Scientist: The target is DUF5619 domain-containing protein: MAIDFTQSEIDTIKKHIDGRWQKKDHGVHMGDIEVGGEEKPAAVWEDGYYTFVVLKIADGKYKNMFYFMRDKRFDTGTDEYTDLDECVDSIMKAQADFSLSKNTKGLKVEINKE

The starting antibody Fv, numbered sequentially along each chain, is: VH: QVQLQESGAEVMKPGASVKISCKATGYIYEEFFDEWVKQRPGHGLEWIGEIIPVYDEEYYNEKFKGKATFTADTSSNTAYMQLSSLTSEDSAVYYCARGNNPMEYWGQGTTLTVSS VL: DIELTQSPATLSVTPGDSVSLSCRASQSVFFMLHWYQQKSHESPRLLIKYALFRMSGIPSRFSGSGSGTDFTLSINSVETEDFGMYFCQQTVTELRTFGGGTKLEIK

Structure prediction before any mutation:
């Protein structure tokens, strides 16, 4: 049986987004994206120069990342979260810290080069 | 309602320079990328580059380095692209665009004709 | 540089036909693949972002699928207003690239 985000999980993600931007109706895009040759459920949302991704890699298991300027990928260095609130909160806080200080310490950086 | 308004059509001689403007109205609350795209008649779209005024950063397609120069005036929400040393190969429609990743908002296009 | 190859170059159809437009990347672009429509004498219009997500105001007959290197824009029951050019674009690298386009024209 294919996995997907439940409505409760979607509501959890939206709560964090709404809390950060206080009613800015940012919306979240839900769909499947390919990771490692497999399609995984993803929640994707944007703000300014940033694109956020939360993947559901298995029931109760999640992964996060954000992109800065479309081609600079960051994550928190944690490959798997078992708490969705922690997963969303940590990537959004990591991005906020990055934005304030331009400091990548504590972030895992992957840069897409040719 | 966000709108991008480009400067009007230009007819130029080879060797000249031209500056195309792109003014945003109906304003956006978010940080923005100012993108520039070239389209020759009957052909596809070619990314020229972008300026990111908040970070004072510019990125150019290597093909356009030395040809195109980007500037912006954030107080007027206007971006500019200067094309130098014009040749007939520069005759095209030039679009400005904005978005946070893909190009969500587009100007109406500026037609540049370079003729002897 | 990432090359995007669109096929077919031209697709001639009768209104009401269902069609699929292909975009293939020379290397993985993850989900950072976007679709634009350009009607004659108009600016491009963003249809679908991140391979799958239809922009607000775009009719539901448009849908996107794919990831990695192989992407499809589908139009279910083409309407007369749909004729024009369709471009894919990748934004995974600093150098943004567009596909060469597919012209959708009336048969």
């Amino acid at each position: 049986m294919a996995i997907d985000f439940t409505q409760s999980e979607i509501d959890t993600i939206k709560k964090h987004i709404d809390g950060r931007w206080q009613k800015k109706d940012h919306g979240v895009h839900m769909g499947d994206i390919e990771v490692g040759g497999e399609e995984k459920p993803a929640a994707v949302w944007e703000d300014g120069y940033y694109t956020f991704v939360v993947l559901k890699i298995a029931d109760g298991k999640y992964k996060n990342m954000f992109y800065f300027m479309r081609d600079k990928r960051f994550d928190t260095g944690t490959d798997e979260y078992t708490d969705l609130d922690e997963c969303v909160d940590s990537i959004m806080k990591a991005q906020a810290d990055f934005s304030l200080s331009k400091n990548t310490k504590g972030l895992k950086v992957e840069i897409n080069k040719e | 309602q966000v709108q991008l308004q480009e400067s009007g059509a230009e007819v130029m001689k080879p060797g000249a320079s031209v500056k195309i403007s792109c003014k945003a109205t109906g304003y956006i609350y978010e940080e923005f990328f100012d993108e520039w795209v070239k389209q020759r008649p009957g052909h596809g779209l070619e990314w020229i580059g972008e300026i990111i005024p908040v970070y004072d950063e510019e990125y150019y397609n290597e093909k356009f380095k030395g040809k195109a120069t980007f500037t912006a005036d954030t107080s007027s929400n206007t971006a500019y692209m200067q094309l130098s040393s014009l040749t007939s190969e520069d005759s095209a429609v030039y679009y400005c665009a904005r978005g946070n990743n893909p190009m969500e908002y587009w100007g109406q296009g500026t037609t540049l004709t370079v003729s002897s | 540089d990432i090359e995007l190859t669109q096929s077919p170059a031209t697709l001639s159809v009768t209104p009401g036909d269902s069609v699929s437009l292909s975009c293939r990347a020379s290397q993985s672009v993850f989900f950072m693949l976007h679709w634009y429509q350009q009607k004659s004498h108009e600016s491009p219009r963003l249809l679908i972002k991140y391979a799958l997500f239809r922009m607000s105001g775009i009719p539901s007959r448009f849908s996107g699928s794919g990831s990695g290197t192989d992407f499809t824009l589908s139009i279910n029951s083409v309407e007369t207003e749909d004729f024009g050019m369709y471009f894919c674009q990748q934004t995974v690298t600093e150098l943004r690239t567009f596909g060469g386009g597919t012209k959708l024209e009336i048969k």

Colleague: Every structure and outcome here is computed, with no experimental confirmation.

Scientist: How does heavy-chain N100A with light-chain T93I affect predicted binding?

Colleague: Neutral. Ala100 gives up a hydrogen bond to the target's Gly48 backbone, so that bond seems dispensable. Ile93, like the threonine, only grazes the target.

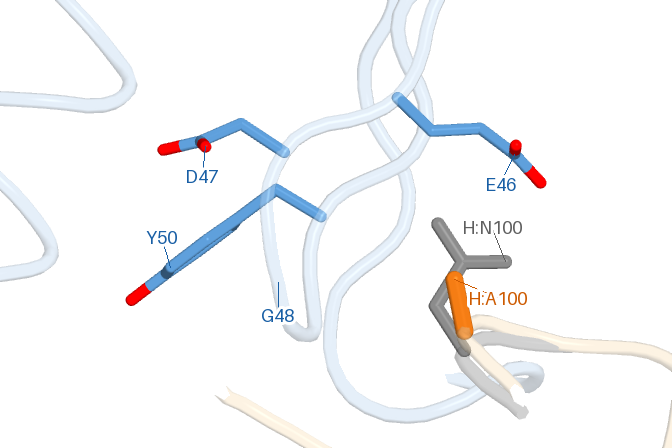
Heavy-chain N100A near target Glu46, Asp47 and Gly48, with the old side chain gray, the new one orange and the target blue. Only one of the repeated predictions is pictured each time, with dashes for its possible hydrogen bonds; only those that persist from model to model count as bonds in the text.

Scientist: What does light-chain F31S/V92H do?

Colleague: It greatly impairs predicted binding, leaving no reliable pose. Phe31 rested on target Ile33, Val44 and Val53, a greasy patch that probably suits serine poorly, though His92 may share the blame.

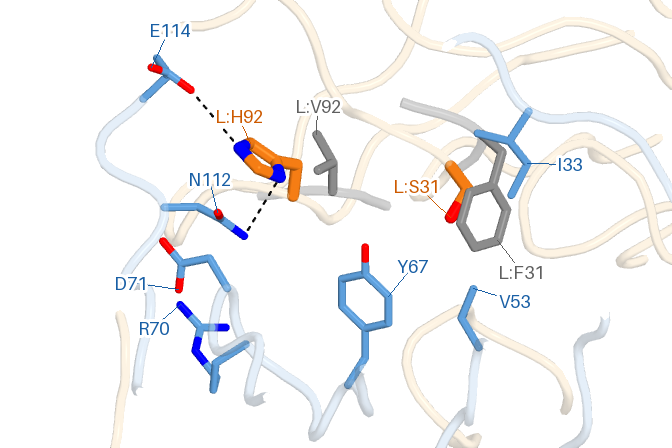
Light-chain F31S/V92H with target Ile33, Val53, Arg70 and Asn112.

Scientist: Would heavy-chain N100Q bind better or worse than the working design?

Colleague: About the same, by prediction. Glutamine lies against target Gly48 without the hydrogen bond, again suggesting that the bond matters little.

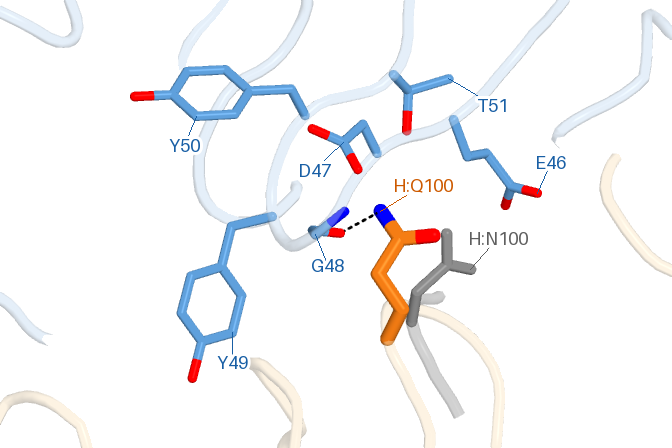
Heavy-chain N100Q near target Glu46, Gly48 and Tyr49.

Scientist: What is the effect of heavy-chain N100S with light-chain Y50E?

Colleague: Strongly negative, with no dependable predicted pose. Light-chain Tyr50 packed against and hydrogen-bonded to target Glu46 and Thr51. Glutamate would remove the ring and face a like charge. Since heavy-chain position 100 tolerates alanine, Y50E is the likelier cause.

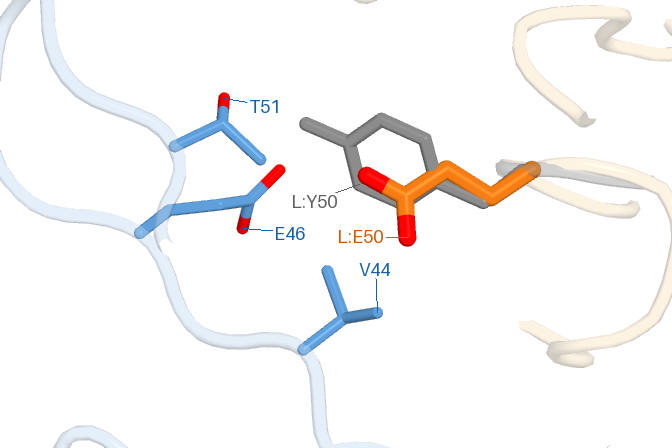
Light-chain Y50E, laid onto the earlier pose, with target Val44, Glu46 and Thr51.

Scientist: What happens with light-chain F30R/F53H/T91S?

Colleague: Predicted binding falls sharply, and the pose becomes uncertain. Phe30 covered target Ile33, Met65 and Tyr67, Phe53 lay on target His29 and Met30, and Thr91 touched target Arg70. All three swaps add polarity, and this candidate cannot separate their effects.

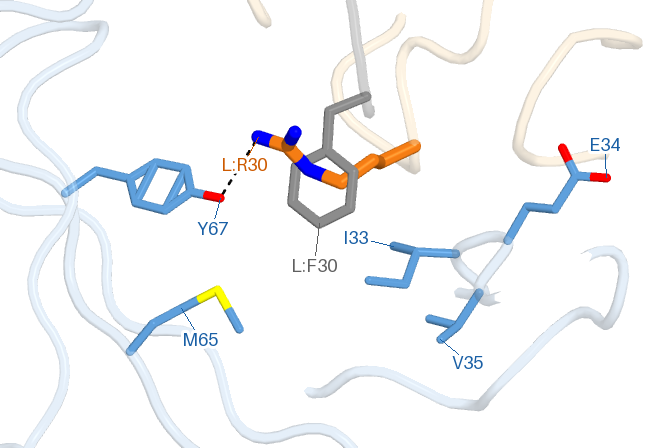
Light-chain F30R with target Ile33, Met65 and Tyr67.

Scientist: How does heavy-chain Y29I/Y55R compare?

Colleague: It is predicted to be far worse, with no trustworthy pose. Tyr29 had no stable contact, whereas Tyr55 nestled among target Tyr49, Phe68 and Met69 and hydrogen-bonded to Lys102. Arginine probably fits badly beside that lysine, although Ile29 could also disturb its own loop.

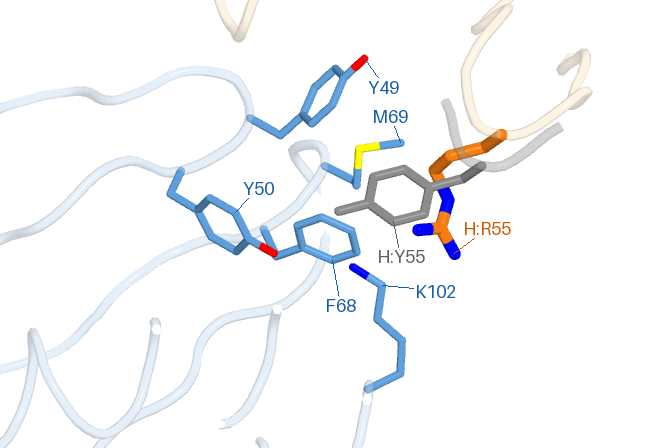
Heavy-chain Y55R with target Tyr49, Phe68, Met69 and Lys102.

Scientist: What is the effect of light-chain F53H alone?

Colleague: Strongly negative in the prediction. This swap by itself leaves the pose unresolved. Target His29 and Met30 apparently favor a nonpolar ring over the smaller, polar histidine.

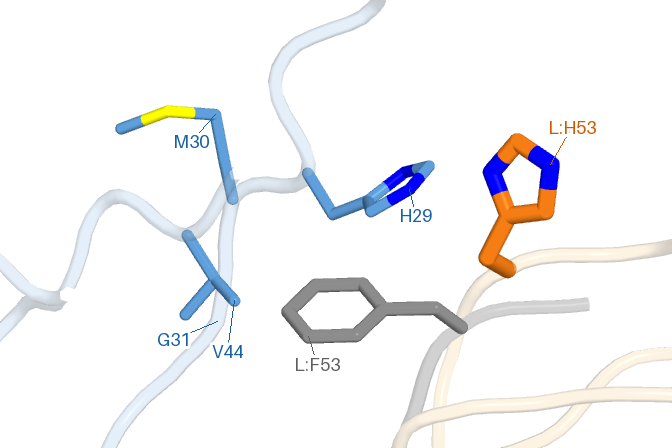
Light-chain F53H with target His29, Met30 and Gly31.

Scientist: What does heavy-chain N101V with light-chain V92N do?

Colleague: It enhances predicted binding and becomes the working design. Val101 keeps the packing and backbone hydrogen bond with target Arg70. Asn92 packs and hydrogen-bonds with target Asn112, which valine only brushed. Heavy-chain Glu57 gains a salt bridge to target Lys102, while heavy-chain Asn100 eases off target Gly48. The amide pairing may help, but neither swap is isolated.

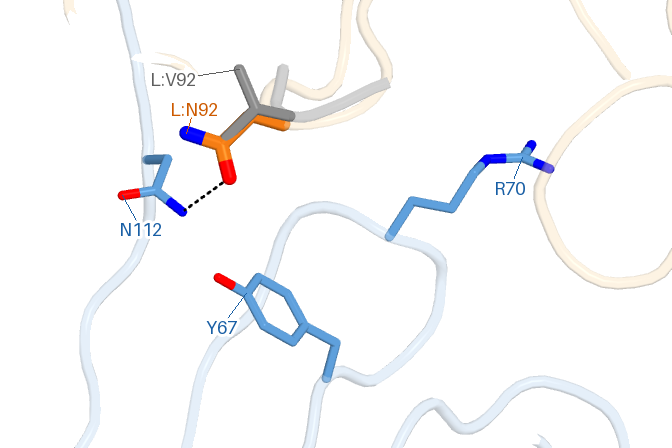
Light-chain V92N with target Tyr67, Arg70 and Asn112.

Scientist: Would light-chain E94R bind better or worse?

Colleague: Far better, by prediction, so it is carried forward. Glu94 sat near the like-charged target Asp71. Arg94 packs against that aspartate, and its backbone hydrogen-bonds to target Arg70. Heavy-chain Tyr59 and light-chain Thr93 and Leu95 now engage target Glu114, though the bridge to Lys102 goes. Relieving the repulsion plausibly lets the loop settle, despite the positive target Arg70 and Lys72 nearby.

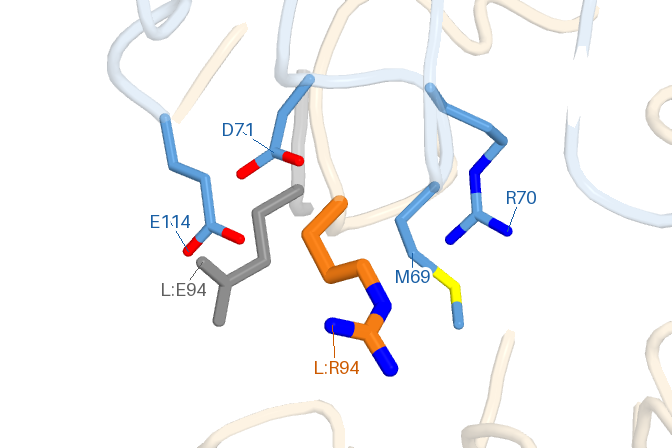
Light-chain E94R with target Arg70, Asp71 and Glu114.

Scientist: And the effect of heavy-chain N100E?

Colleague: Strongly negative, as modelled. Where asparagine now hardly reaches the target, glutamate hydrogen-bonds to the Gly48 backbone but approaches the target's Glu46. Light-chain Lys49 also loses a hydrogen bond to target His29. Charge repulsion may contribute in this setting.

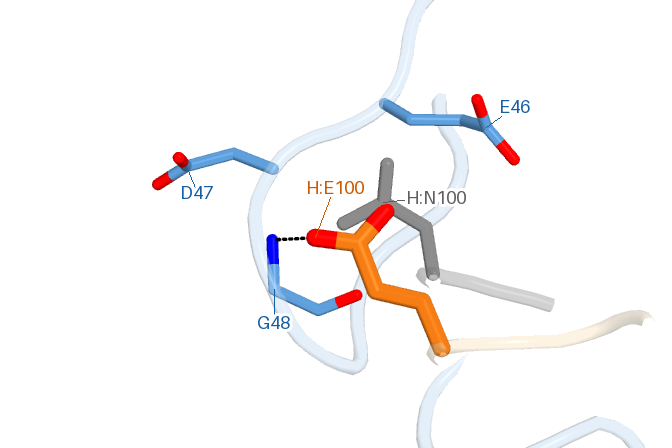
Heavy-chain N100E with target Glu46, Asp47 and Gly48.

Scientist: What does heavy-chain V54D/N100E with light-chain F31I do?

Colleague: It improves predicted binding, and all three swaps enter the working design. Asp54 hydrogen-bonds to target Tyr49, where valine only packed, while heavy-chain Phe32 loses its backbone bond to that tyrosine. Ile31 keeps hydrophobic contact with target Ile33, and light-chain Phe30 takes over target Val53. Glu100 bonds to target Gly48 but still faces Glu46, and now Asp47, so the contacts don't explain why it is tolerated here. Presumably one or both companion swaps compensate.

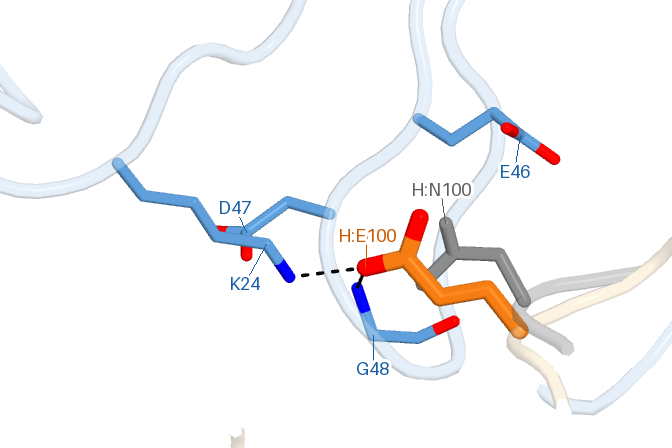
Heavy-chain N100E with target Lys24, Glu46, Asp47 and Gly48.

Scientist: Is light-chain R94F better or worse?

Colleague: Worse, by prediction. Phenylalanine scarcely reaches target Asp71 and loses the backbone bond to target Arg70. Heavy-chain Tyr59 and light-chain Leu95 lose their bonds to target Glu114, despite heavy-chain gains at Arg70. Arginine therefore seems to offer more than the removal of a negative charge.

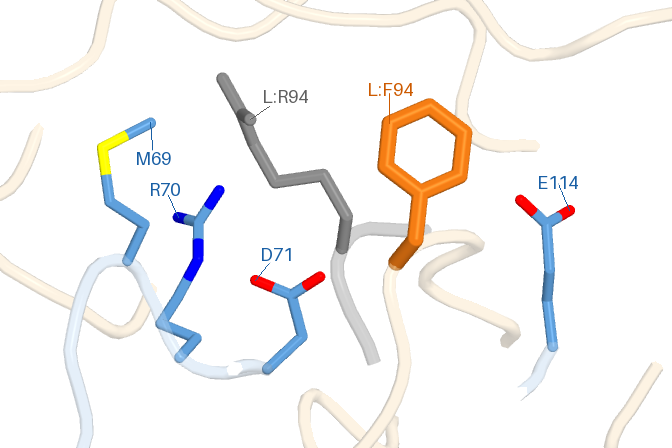
Light-chain R94F with target Arg70, Asp71 and Glu114.

Scientist: What about heavy-chain F32Y with light-chain M32F/T91D?

Colleague: Neutral, as computed. Tyr32 still only skims target Tyr49. Light-chain Phe32 adds target Thr51 and Arg70 to methionine's contact with Tyr67. Asp91 forms a salt bridge to target Arg70, but heavy-chain Glu50 loses its own, so the arginine may simply be trading partners.

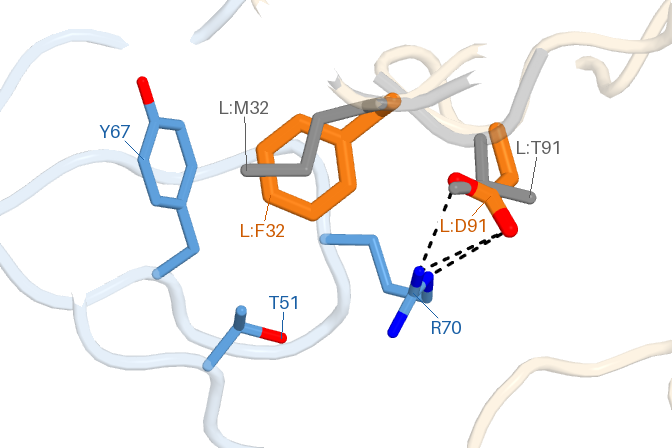
Light-chain M32F/T91D with target Thr51, Tyr67 and Arg70.

Scientist: What does heavy-chain I28T do?

Colleague: It leaves predicted binding essentially unchanged. Neither side chain makes lasting contact with the target.

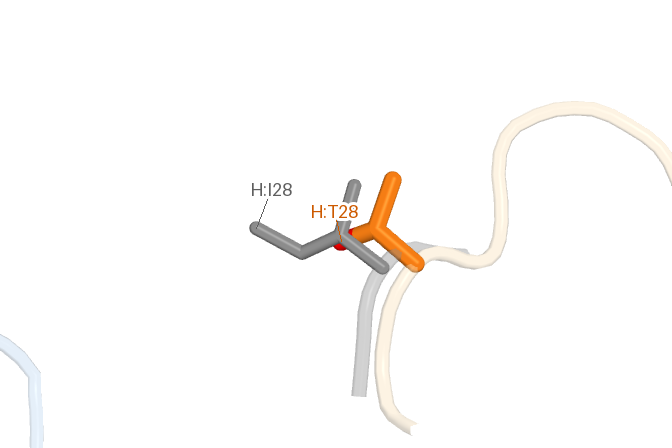
Heavy-chain I28T, with no target residue close enough to draw.

Scientist: Would light-chain M32F alone be better or worse?

Colleague: Neither, according to the prediction. The ring keeps target Tyr67 and adds Thr51, while light-chain Phe53 slips off target Gly31. Methionine apparently fills this spot well enough.

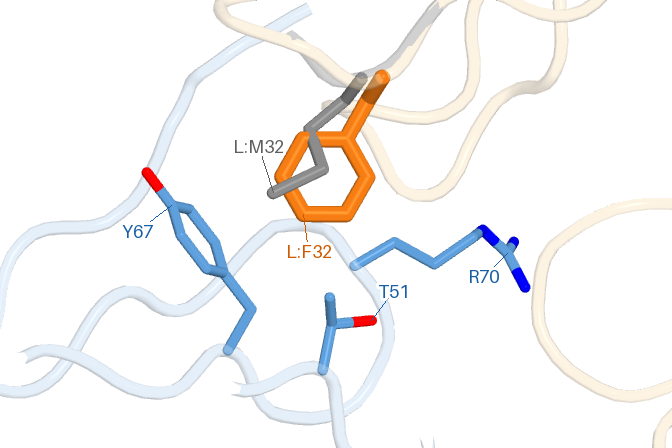
Light-chain M32F with target Thr51, Tyr67 and Arg70.

Scientist: What is the effect of light-chain L95P?

Colleague: Strongly negative for predicted binding. Leu95 packed against target Glu114 and bonded to it through the backbone, whereas proline makes no stable contact. Proline lacks a backbone NH and restricts the loop, which may also explain why heavy-chain Tyr59 lets go of Glu114 and light-chain Gln27 of target Lys113.

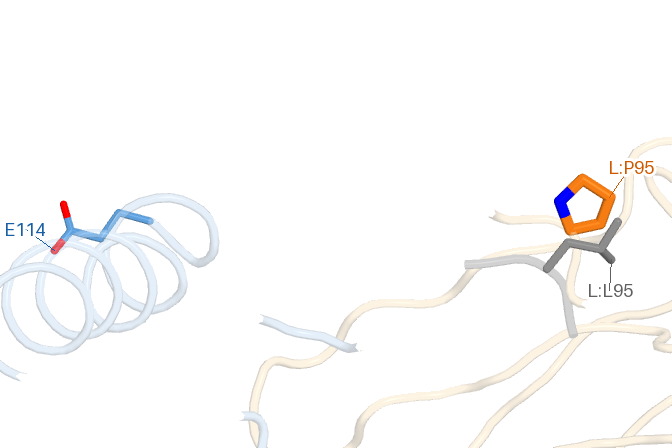
Light-chain L95P with target Glu114.

Scientist: What does light-chain T93R do?

Colleague: It greatly weakens predicted binding. Arginine keeps threonine's contacts with target Asn112 and Glu114 and bonds to the target's Lys113 backbone, while light-chain Gln27 loses its bond there. That exchange doesn't explain so large a drop.

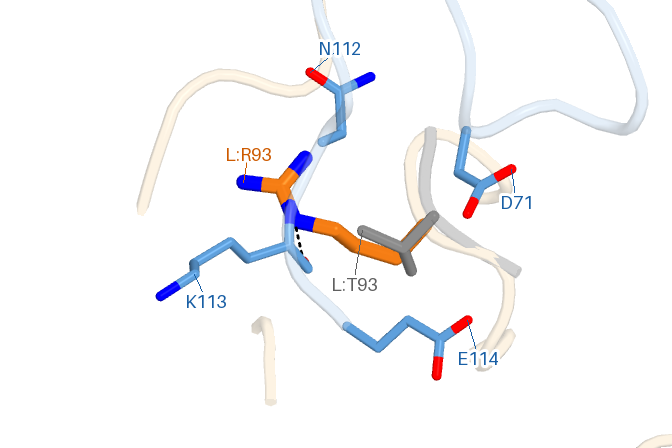
Light-chain T93R with target Asn112, Lys113 and Glu114.

Scientist: Which design comes out best overall?

Colleague: The one with heavy-chain V54D/N100E/N101V and light-chain F31I/V92N/E94R, which has a confident modelled interface and is predicted to bind far better than the start: VH: QVQLQESGAEVMKPGASVKISCKATGYIYEEFFDEWVKQRPGHGLEWIGEIIPDYDEEYYNEKFKGKATFTADTSSNTAYMQLSSLTSEDSAVYYCARGEVPMEYWGQGTTLTVSS VL: DIELTQSPATLSVTPGDSVSLSCRASQSVFIMLHWYQQKSHESPRLLIKYALFRMSGIPSRFSGSGSGTDFTLSINSVETEDFGMYFCQQTNTRLRTFGGGTKLEIK

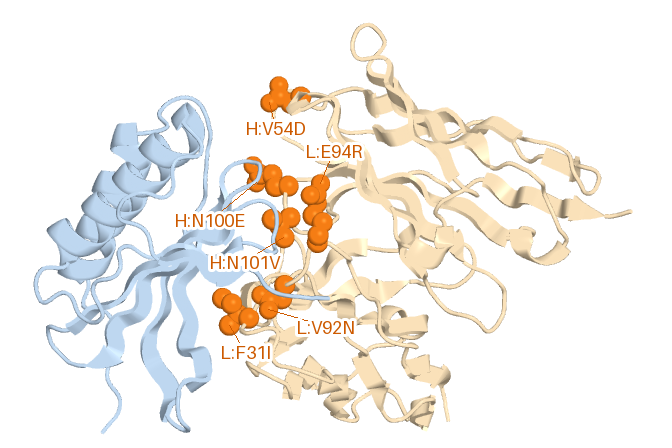
The final complex, with the target pale blue, the binder pale orange and the side chains that differ from the start as orange spheres.

Scientist: So what does this target want from a binder?

Colleague: The predictions favor nonpolar cover for its strands, most clearly light-chain Phe53 on target His29 and Met30. Evidence from combined swaps also supports keeping light-chain Phe30, Tyr50 and a hydrophobic residue at 31, plus heavy-chain Tyr55.

Along the target's loops, they favor light-chain Arg94 against Asp71, with compact light-chain Thr93 and Leu95 holding Glu114. Light-chain Asn92 and heavy-chain Asp54 supply hydrogen bonds to target Asn112 and Tyr49, though each arrives with other swaps.

They disfavor histidine at light-chain 53, arginine at 93, glutamate or phenylalanine at 94, and proline at 95. Heavy-chain Glu100, beside the target's acidic Glu46, fares well only with its companion swaps. Extra contacts alone do not promise better predicted binding.